# A minibinder against a Timema glutathione S-transferase

The target is a glutathione S-transferase from Timema, possibly just one domain of it: MKLNPQHTVPTIDDNGFILSESRAIMGYFVNQYAKDDSLYPKDPKKRAMVDQKLYFDIGTLYQRFLNYFMPIAWKGMKPDAEALEKLEEAVGFLNSYLEGQGWVAGEDISIADYAIAVTMSNIEVREQAD

The starting design is an 80-residue minibinder: MLFKRLNKPLGSLIEAPEEFEGITSVSDVNEELKKIMEKYGVDSNITIYVPDDSDDPSEEVMIILKFLLLVRESALEGKQ

The two are predicted to dock like this:
Amino acid sequence: MKLNPQHTVPTIDDNGFILSESRAIMGYFVNQYAKDDSLYPKDPKKRAMVDQKLYFDIGTLYQRFLNYFMPIAWKGMKPDAEALEKLEEAVGFLNSYLEGQGWVAGEDISIADYAIAVTMSNIEVREQAD
Amino acid sequence: MLFKRLNKPLGSLIEAPEEFEGITSVSDVNEELKKIMEKYGVDSNITIYVPDDSDDPSEEVMIILKFLLLVRESALEGKQ
Repeated sequence: MKLNPQHTVPTIDDNGFILSESRAIMGYFVNQYAKDDSLYPKDPKKRAMVDQKLYFDIGTLYQRFLNYFMPIAWKGMKPDAEALEKLEEAVGFLNSYLEGQGWVAGEDISIADYAIAVTMSNIEVREQAD
Repeated sequence: MLFKRLNKPLGSLIEAPEEFEGITSVSDVNEELKKIMEKYGVDSNITIYVPDDSDDPSEEVMIILKFLLLVRESALEGKQ
């Protein structure tokens, strides 16, 4: 089985506009093509909360997923208990963000919820393969 | 299980419509992107590229397709 390390950084070409990173692409689609800004609000405080959770996703949740699973999947290493503990901690943070409010960045659904859903799907797939 | 359940299940956000069930390549994704853009009468070509050797689209690629459909369907509903 080919290791799937490149959950690939997709790139779009929108009539000559080139953009990479799915999280950035989702924001662009809302700004360019959505009827309104509900999924990526232009209000500075609301956008800051969405941005905060996008950075949590890529900088903490996804990174700790890679730190734990990449050595196992690509290098055949044994599970690292410290890396697992850090990943479990990140999932715990995610649960706390969802507790008592509707969505990850606040009362309204946003692109951050979609980005995190993809990361959690990857975690679940890799957990089942082990 | 390591990650048995979030307090709020987010998996429904990434469920694909039935029309995406036949998608097994990035070429198939690009065909669906074209259909979405044509349906709304917008003359915009969006093409997705991935580095090397992707036979099946990743969830990250699929979310791009699903998200474009989501935002365009919302806009279409306002034009009834």

The site is broad and largely hydrophobic. The binder's N-terminal tail and helix 1 lie along the target from L84 to E127, passing W103 and A117. A short binder strand pairs with the target's T11 and D13, while helix 3 rests against the target's P10, F29, Y33 and Y114.

All structures and binding effects here come from a model's scoring of the interface, not from measurement. Each design is built on, and compared with, the best one so far: the parent.

## The tail and the loops

The first design combines F3R, L10I, I48Y and E59R. In the parent, F3 sits against the target's L87, E88, I123 and E127, and L10 against its W103 and A117. I48 and E59 only graze the target.

Computed binding goes down sharply. R3 finds no lasting partner, and I10 trades the target's A117 for D113 and I116. Y48 reaches the target's P10 and R59 hydrogen-bonds to its S121. Disturbed hydrophobic packing may outweigh these gains, but no edit can be singled out.

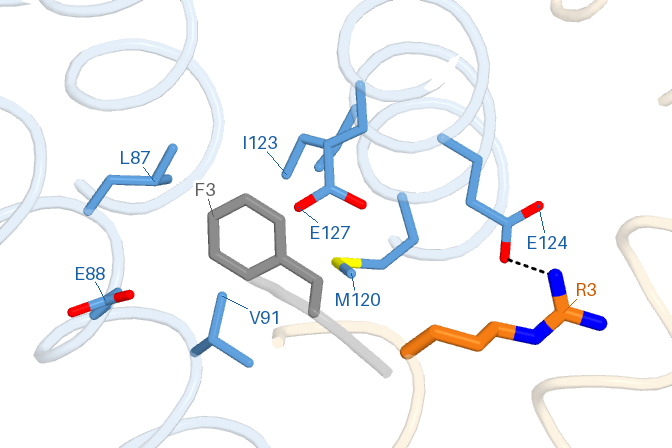
F3R near the target's L87, E88, I123 and E127, with the old side chain gray, the new one orange and target residues blue. Each close-up shows one of several predicted models, with close polar atoms joined by dashes; a bond that most other predictions lack is treated as absent in the text.

D43G removes a loop side chain that just brushes the target's N15. The score is essentially unchanged. G43 makes no stable contact, and the aspartate was probably contributing little.

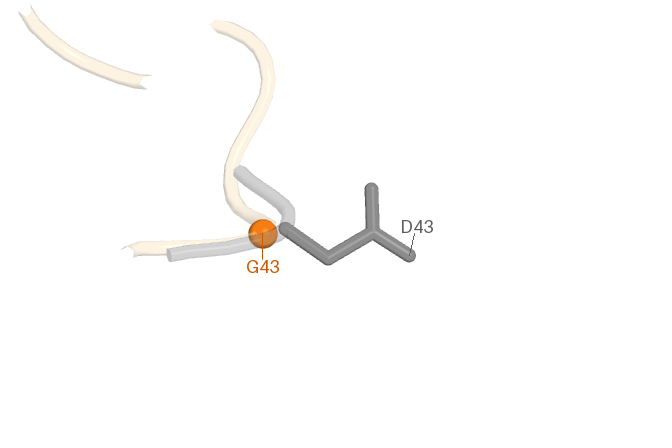
D43G, with no target residue close enough to be drawn.

Next come L6Y, N7E, M37V and L68F. Binder L6 lies against the target's L94 and M120, N7 makes a backbone hydrogen bond to its N95, M37 touches its Y33, and L68 meets both F29 and Y33.

This design scores level with the parent. Y6 shifts to the target's L98, E7 and V37 lose contact, and F68 keeps the leucine's partners. The edits could each be neutral, or gains and losses could cancel.

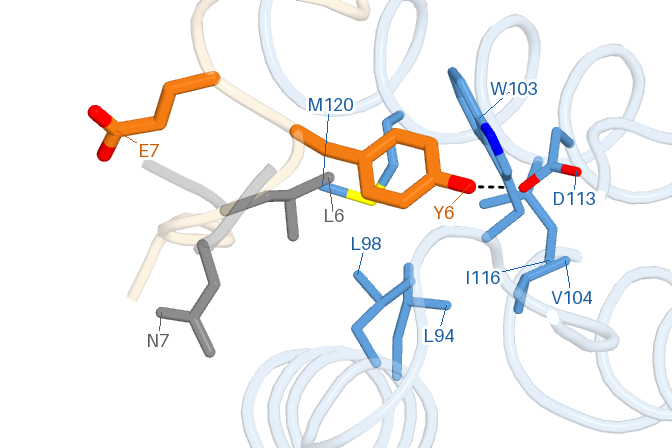
L6Y and N7E near the target's L94, L98, W103 and M120.

## The faces of helices 1 and 3

L13S, E60D, I63W and L70F alter both helices. L13 nestles among the target's W103, I109, D113, Y114 and A117. E60 hydrogen-bonds to the target's S22 and forms a salt bridge with its R23, while I63 touches its V118 and L70 its Y114.

The design is predicted to bind far more weakly, and the model cannot place it reliably. A small polar serine may leave the hydrophobic pocket empty, or tryptophan may crowd helix 3, but there are no trustworthy contacts to check.

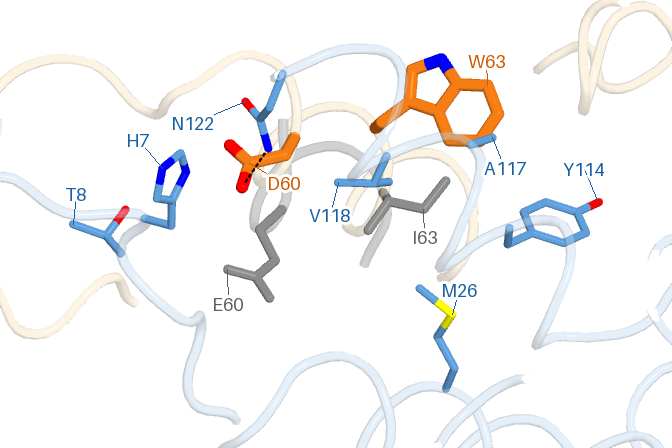
E60D and I63W near the target's T8, M26, Y114, V118 and N122.

Another design pairs L13A, at that same pocket, with L6M, V50I and S58I. L6 touches the target's L94 and M120, V50 its T8 and P10, and S58 skims its T8.

It scores far below the parent, again without a dependable binding geometry. Both designs shrink residue 13, which suggests the pocket needs filling, though neither tests that edit alone.

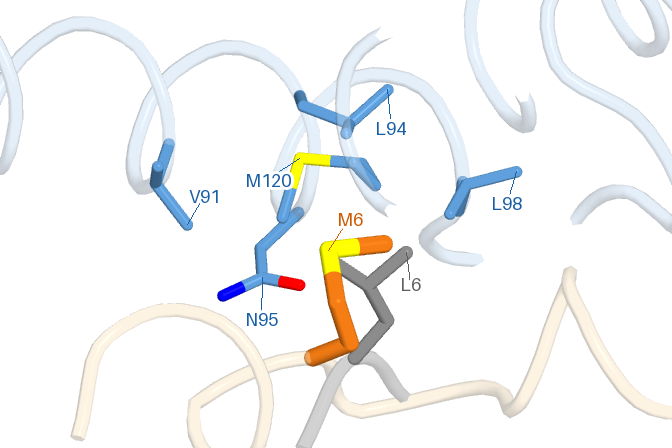
L6M near the target's V91, L94, N95, L98 and M120.

## The strand and the N-terminal segment

T47R changes a strand residue whose backbone hydrogen-bonds to the backbone of the target's D13. Computed binding holds steady. R47 keeps that bond and gains no salt bridge with the aspartate. Strand pairing uses main-chain atoms, which likely explains the tolerance.

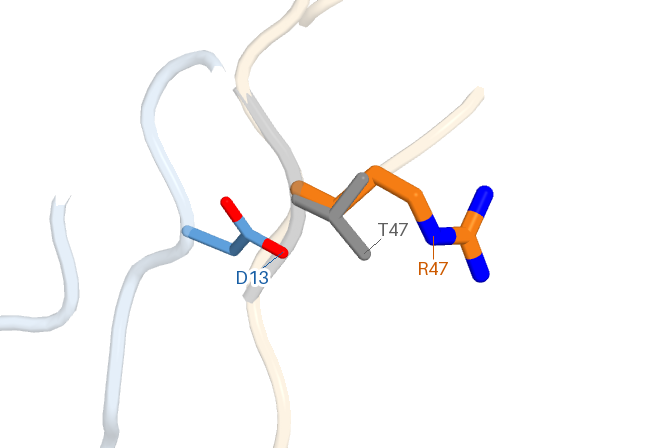
T47R beside the target's D13.

In the tail, L2I replaces a leucine that touches the target's L84 and E127 and makes a backbone hydrogen bond to the latter. The score hardly moves. I2 retains the L84 contact and the hydrogen bond, so this seems a mild swap.

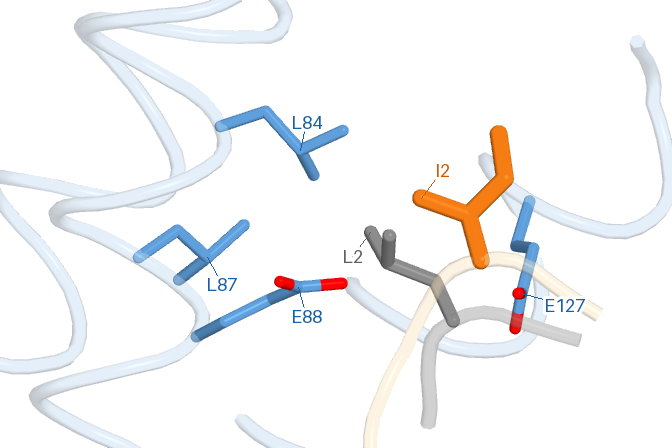
L2I near the target's L84, L87, E88 and E127.

L10E puts a carboxylate on helix 1, where leucine lies against the target's W103 and A117. The edit is predicted to destabilize the complex severely. E10 still touches W103 but loses A117, and the binder's tail rearranges, giving up the bond from L2 to the target's E127. Pressing a charge against a nonpolar surface probably costs water contacts that nothing repays.

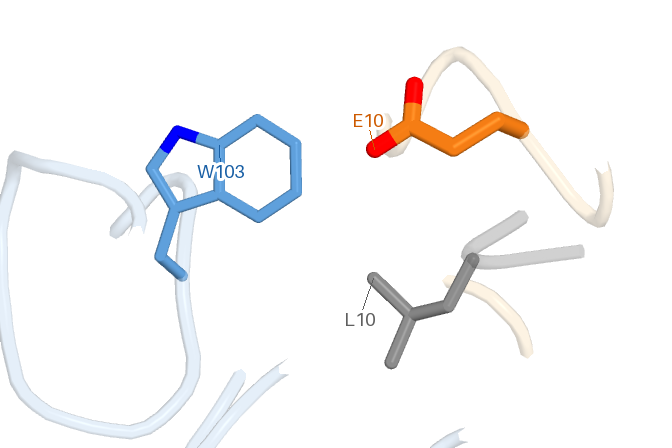
L10E beside the target's W103, with the old binder laid onto the new pose.

Back on the strand, Y49L edits a residue paired with the backbone of the target's T11. Predicted binding is about the same. L49 preserves the pairing and adds contact with the target's T11 and D13, while a few contacts elsewhere slip away. Here too, the backbone appears to matter most.

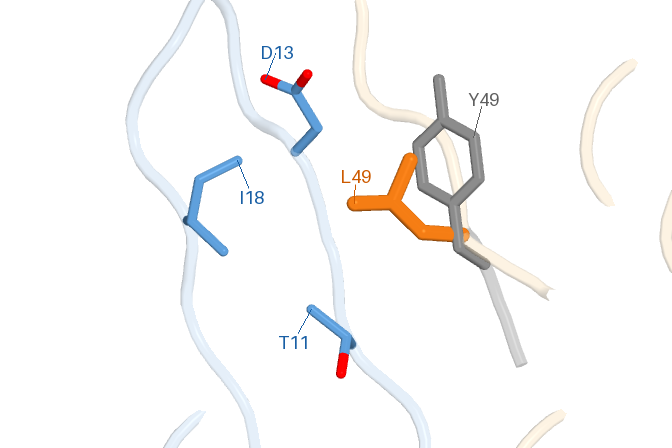
Y49L near the target's T11, D13 and I18.

## The aromatic patches

L68F now appears by itself, on helix 3, where the leucine meets the target's F29 and Y33. Computed binding goes up, and this design becomes the parent.

F68 has the same partners, but a broad, flat ring plausibly covers two aromatic side chains better than leucine does. A salt bridge also appears between binder R5 and target E124. In the earlier combination, the accompanying edits may have masked the benefit.

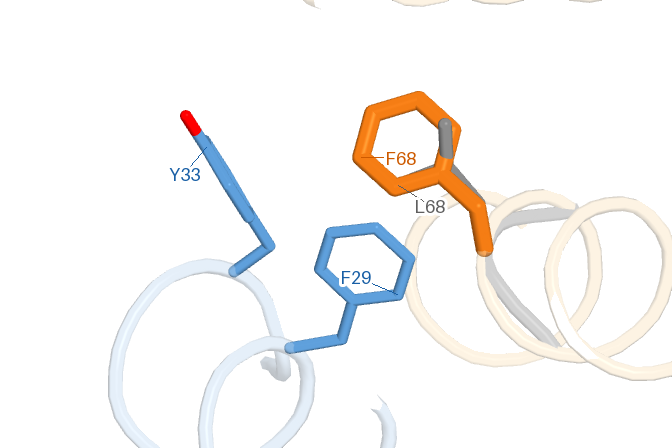
L68F against the target's F29 and Y33.

L2P, K8I, A75L and G78A edit both ends of the new parent. K8 lies along the target's L98 and W103 and hydrogen-bonds to the backbone of its G102. A75 touches the target's K35, while L2 and G78 make only glancing contact.

The design is inferior by the score. I8 keeps the nonpolar contacts, but its side chain cannot donate a hydrogen bond. L75 still meets the target's K35, P2 and A78 offer little, and the binder's R5 salt bridge disappears. The cost may be shared among these changes.

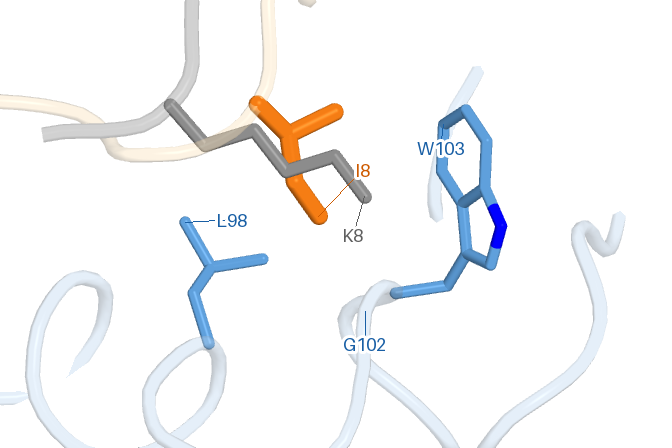
K8I near the target's L98, G102 and W103.

The next design carries L13F, S44H, D53Y and F67Q. L13 fills its pocket by the target's Y114 and A117, S44 hydrogen-bonds to the target's D14, and D53 is peripheral. F67 reaches deep among the target's M26, F29, V30, L39, I111 and Y114.

It is predicted to bind more weakly. F13 keeps the pocket and adds the target's W103, H44 gains a hydrogen bond to its Y33, and Y53 stays marginal. Q67, however, retains only the target's M26. A polar amide in such oily surroundings is a plausible culprit.

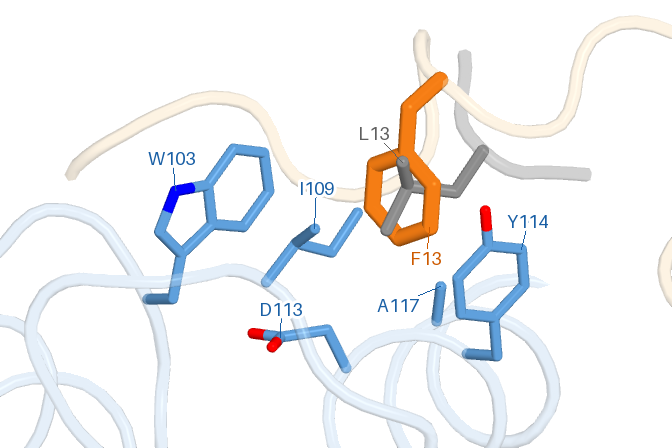
L13F among the target's W103, I109, D113, Y114 and A117.

F3D, K8R, L70F and R72G follow. In this parent, F3 has extensive contacts, including the target's F69, L87 and I123. K8 bonds to the target's G102, L70 touches its Y114, and R72 lies along its Y33 and hydrogen-bonds to that residue's backbone.

The score is comparable to the parent's, although the binder shifts. D3 and G72 nearly let go, F70 stays on the target's Y114, and R8 forms a salt bridge with its E124. Binder L6 moves onto the target's L87, E88 and V91, perhaps standing in for F3, which appears to be replaceable.

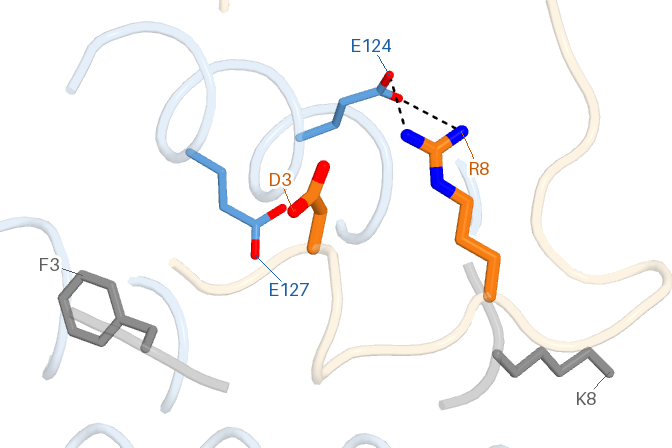
F3D and K8R near the target's E124 and E127, with the old binder laid onto the new pose.

T47I, Y49H, I64L and F68L address the strand and helix 3. T47 and Y49 pair with the target's strand, I64 touches its P10, S22, I25 and F29, and F68 covers its F29 and Y33.

Computed binding goes down. The strand pairing survives and L68 keeps both partners, but L64 loses the target's F29. Undoing L68F likely accounts for at least part of the drop.

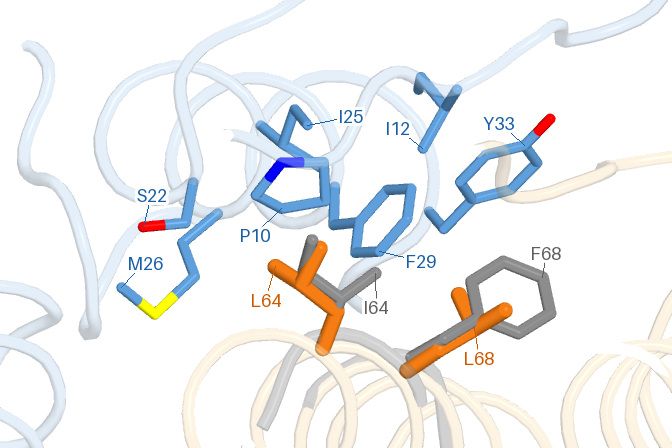
I64L and F68L near the target's P10, I25, F29 and Y33.

## The rim and the helical contacts

L2F, L6V, D56E and E59K arrive together. L2 only skirts the target, L6 touches its L94 and M120, D56 has no regular partner, and E59 hydrogen-bonds to its S121.

The design scores on a par with the parent. F2 makes a backbone bond to the target's E127, V6 keeps the leucine's partners, E56 stays free, and K59 retains the bond to the target's S121. Little is lost, which may explain the tie.

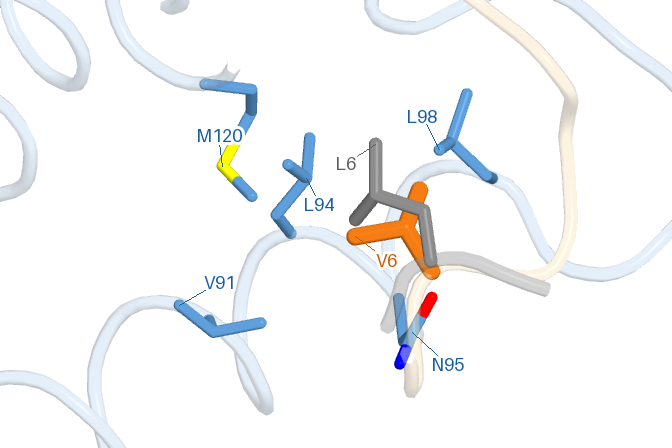
L6V near the target's V91, L94, L98 and M120.

R72Y replaces the arginine that lies along the target's Y33 and bonds to its backbone. This is predicted to destabilize the complex. Y72 keeps the contact but loses the hydrogen bond, and the binder's R5 salt bridge goes too. Yet the design with glycine here lost both and held level, so the contacts do not fully explain the result. The rigid ring may simply fit poorly.

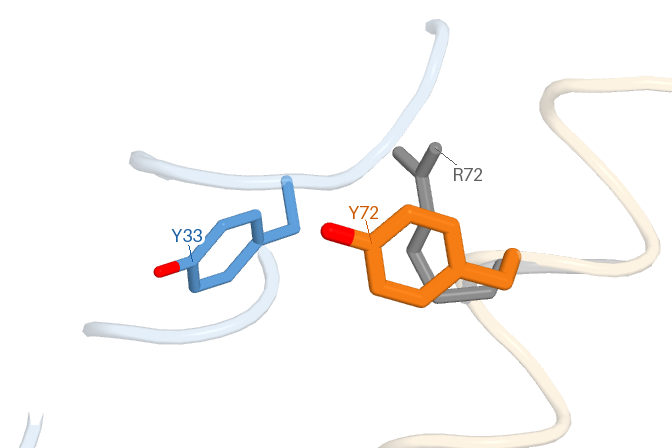
R72Y beside the target's Y33.

P17Q, N45E, F67M and R72M span much of the binder. P17 has no lasting target contact, and N45 pairs with the backbone of the target's N15. F67 occupies the hollow around the target's M26, F29 and Y114, and R72 bonds to its Y33.

The design is predicted to bind more tightly and becomes the parent. The binder settles into a shifted pose: Q17 hydrogen-bonds to the target's S121, M67 moves to its A117 and V118, and M72 lies against its F29 and Y33. E45 gives up the backbone pairing. Flexible, nonpolar methionines may let helix 3 reseat, but the credit belongs to the whole set.

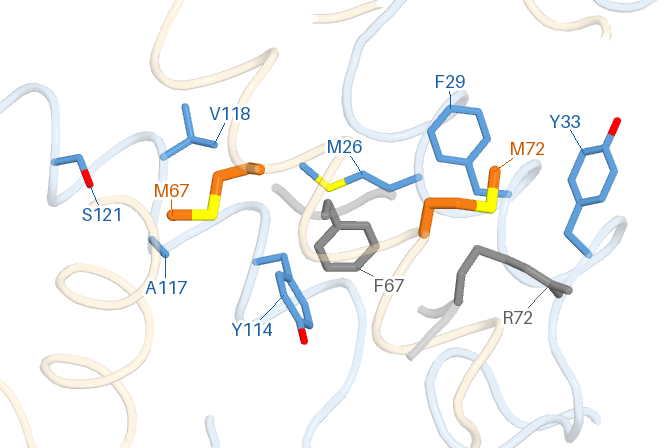
F67M and R72M near the target's F29, Y33, A117 and V118, with the old binder laid onto the new pose.

P9N edits helix 1, where proline now rests against the target's W103. It scores below the parent, even though N9 keeps that contact and adds a hydrogen bond to the backbone of the target's G102. Proline's rigid, nonpolar ring may suit both the start of a helix and the tryptophan's surface better.

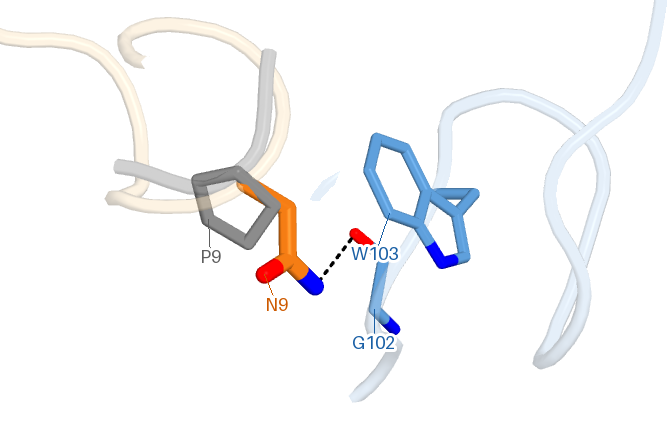
P9N near the target's G102 and W103.

## The whole interface

The best design carries L68F together with P17Q, N45E, F67M and R72M. It is far superior to the start by the score, with a confidently modelled interface: MLFKRLNKPLGSLIEAQEEFEGITSVSDVNEELKKIMEKYGVDSEITIYVPDDSDDPSEEVMIILKMFLLVMESALEGKQ

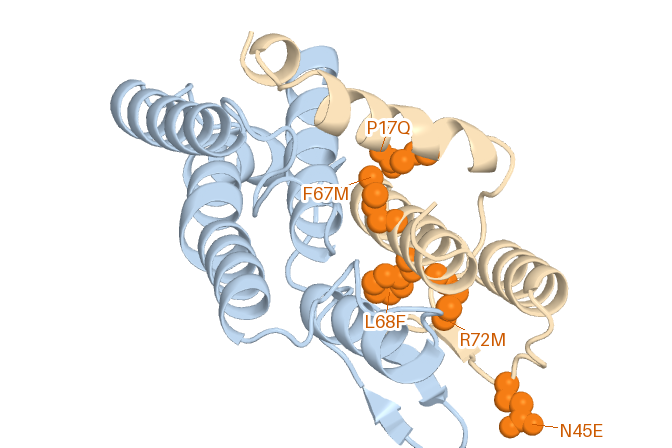
The final complex, with the target pale blue, the binder pale orange and side chains that differ from the start as orange spheres.

The predictions favor two hydrophobic helical faces, supported by strand pairing. On helix 1, they favor proline at 9 against the target's W103, leucine at 10 near its A117, and a substantial nonpolar side chain at 13 by its I109 and Y114. Glutamine at 17 can reach the target's S121.

On helix 3, the clearest preference is phenylalanine at 68, which ends up among the target's P10, S22, I25, M26 and F29. Nonpolar residues at 63, 64 and 71 accompany it, and methionines at 67 and 72 are favored as part of a combination. Strand positions 47 and 49 accept different side chains while their backbones pair with the target's D13 and T11.

The predictions argue against glutamate at 10, asparagine at 9 and tyrosine at 72. Less certainly, since these changes came only in groups, they disfavor small residues at 13 and glutamine at 67. An added hydrogen bond does not by itself ensure tighter predicted binding.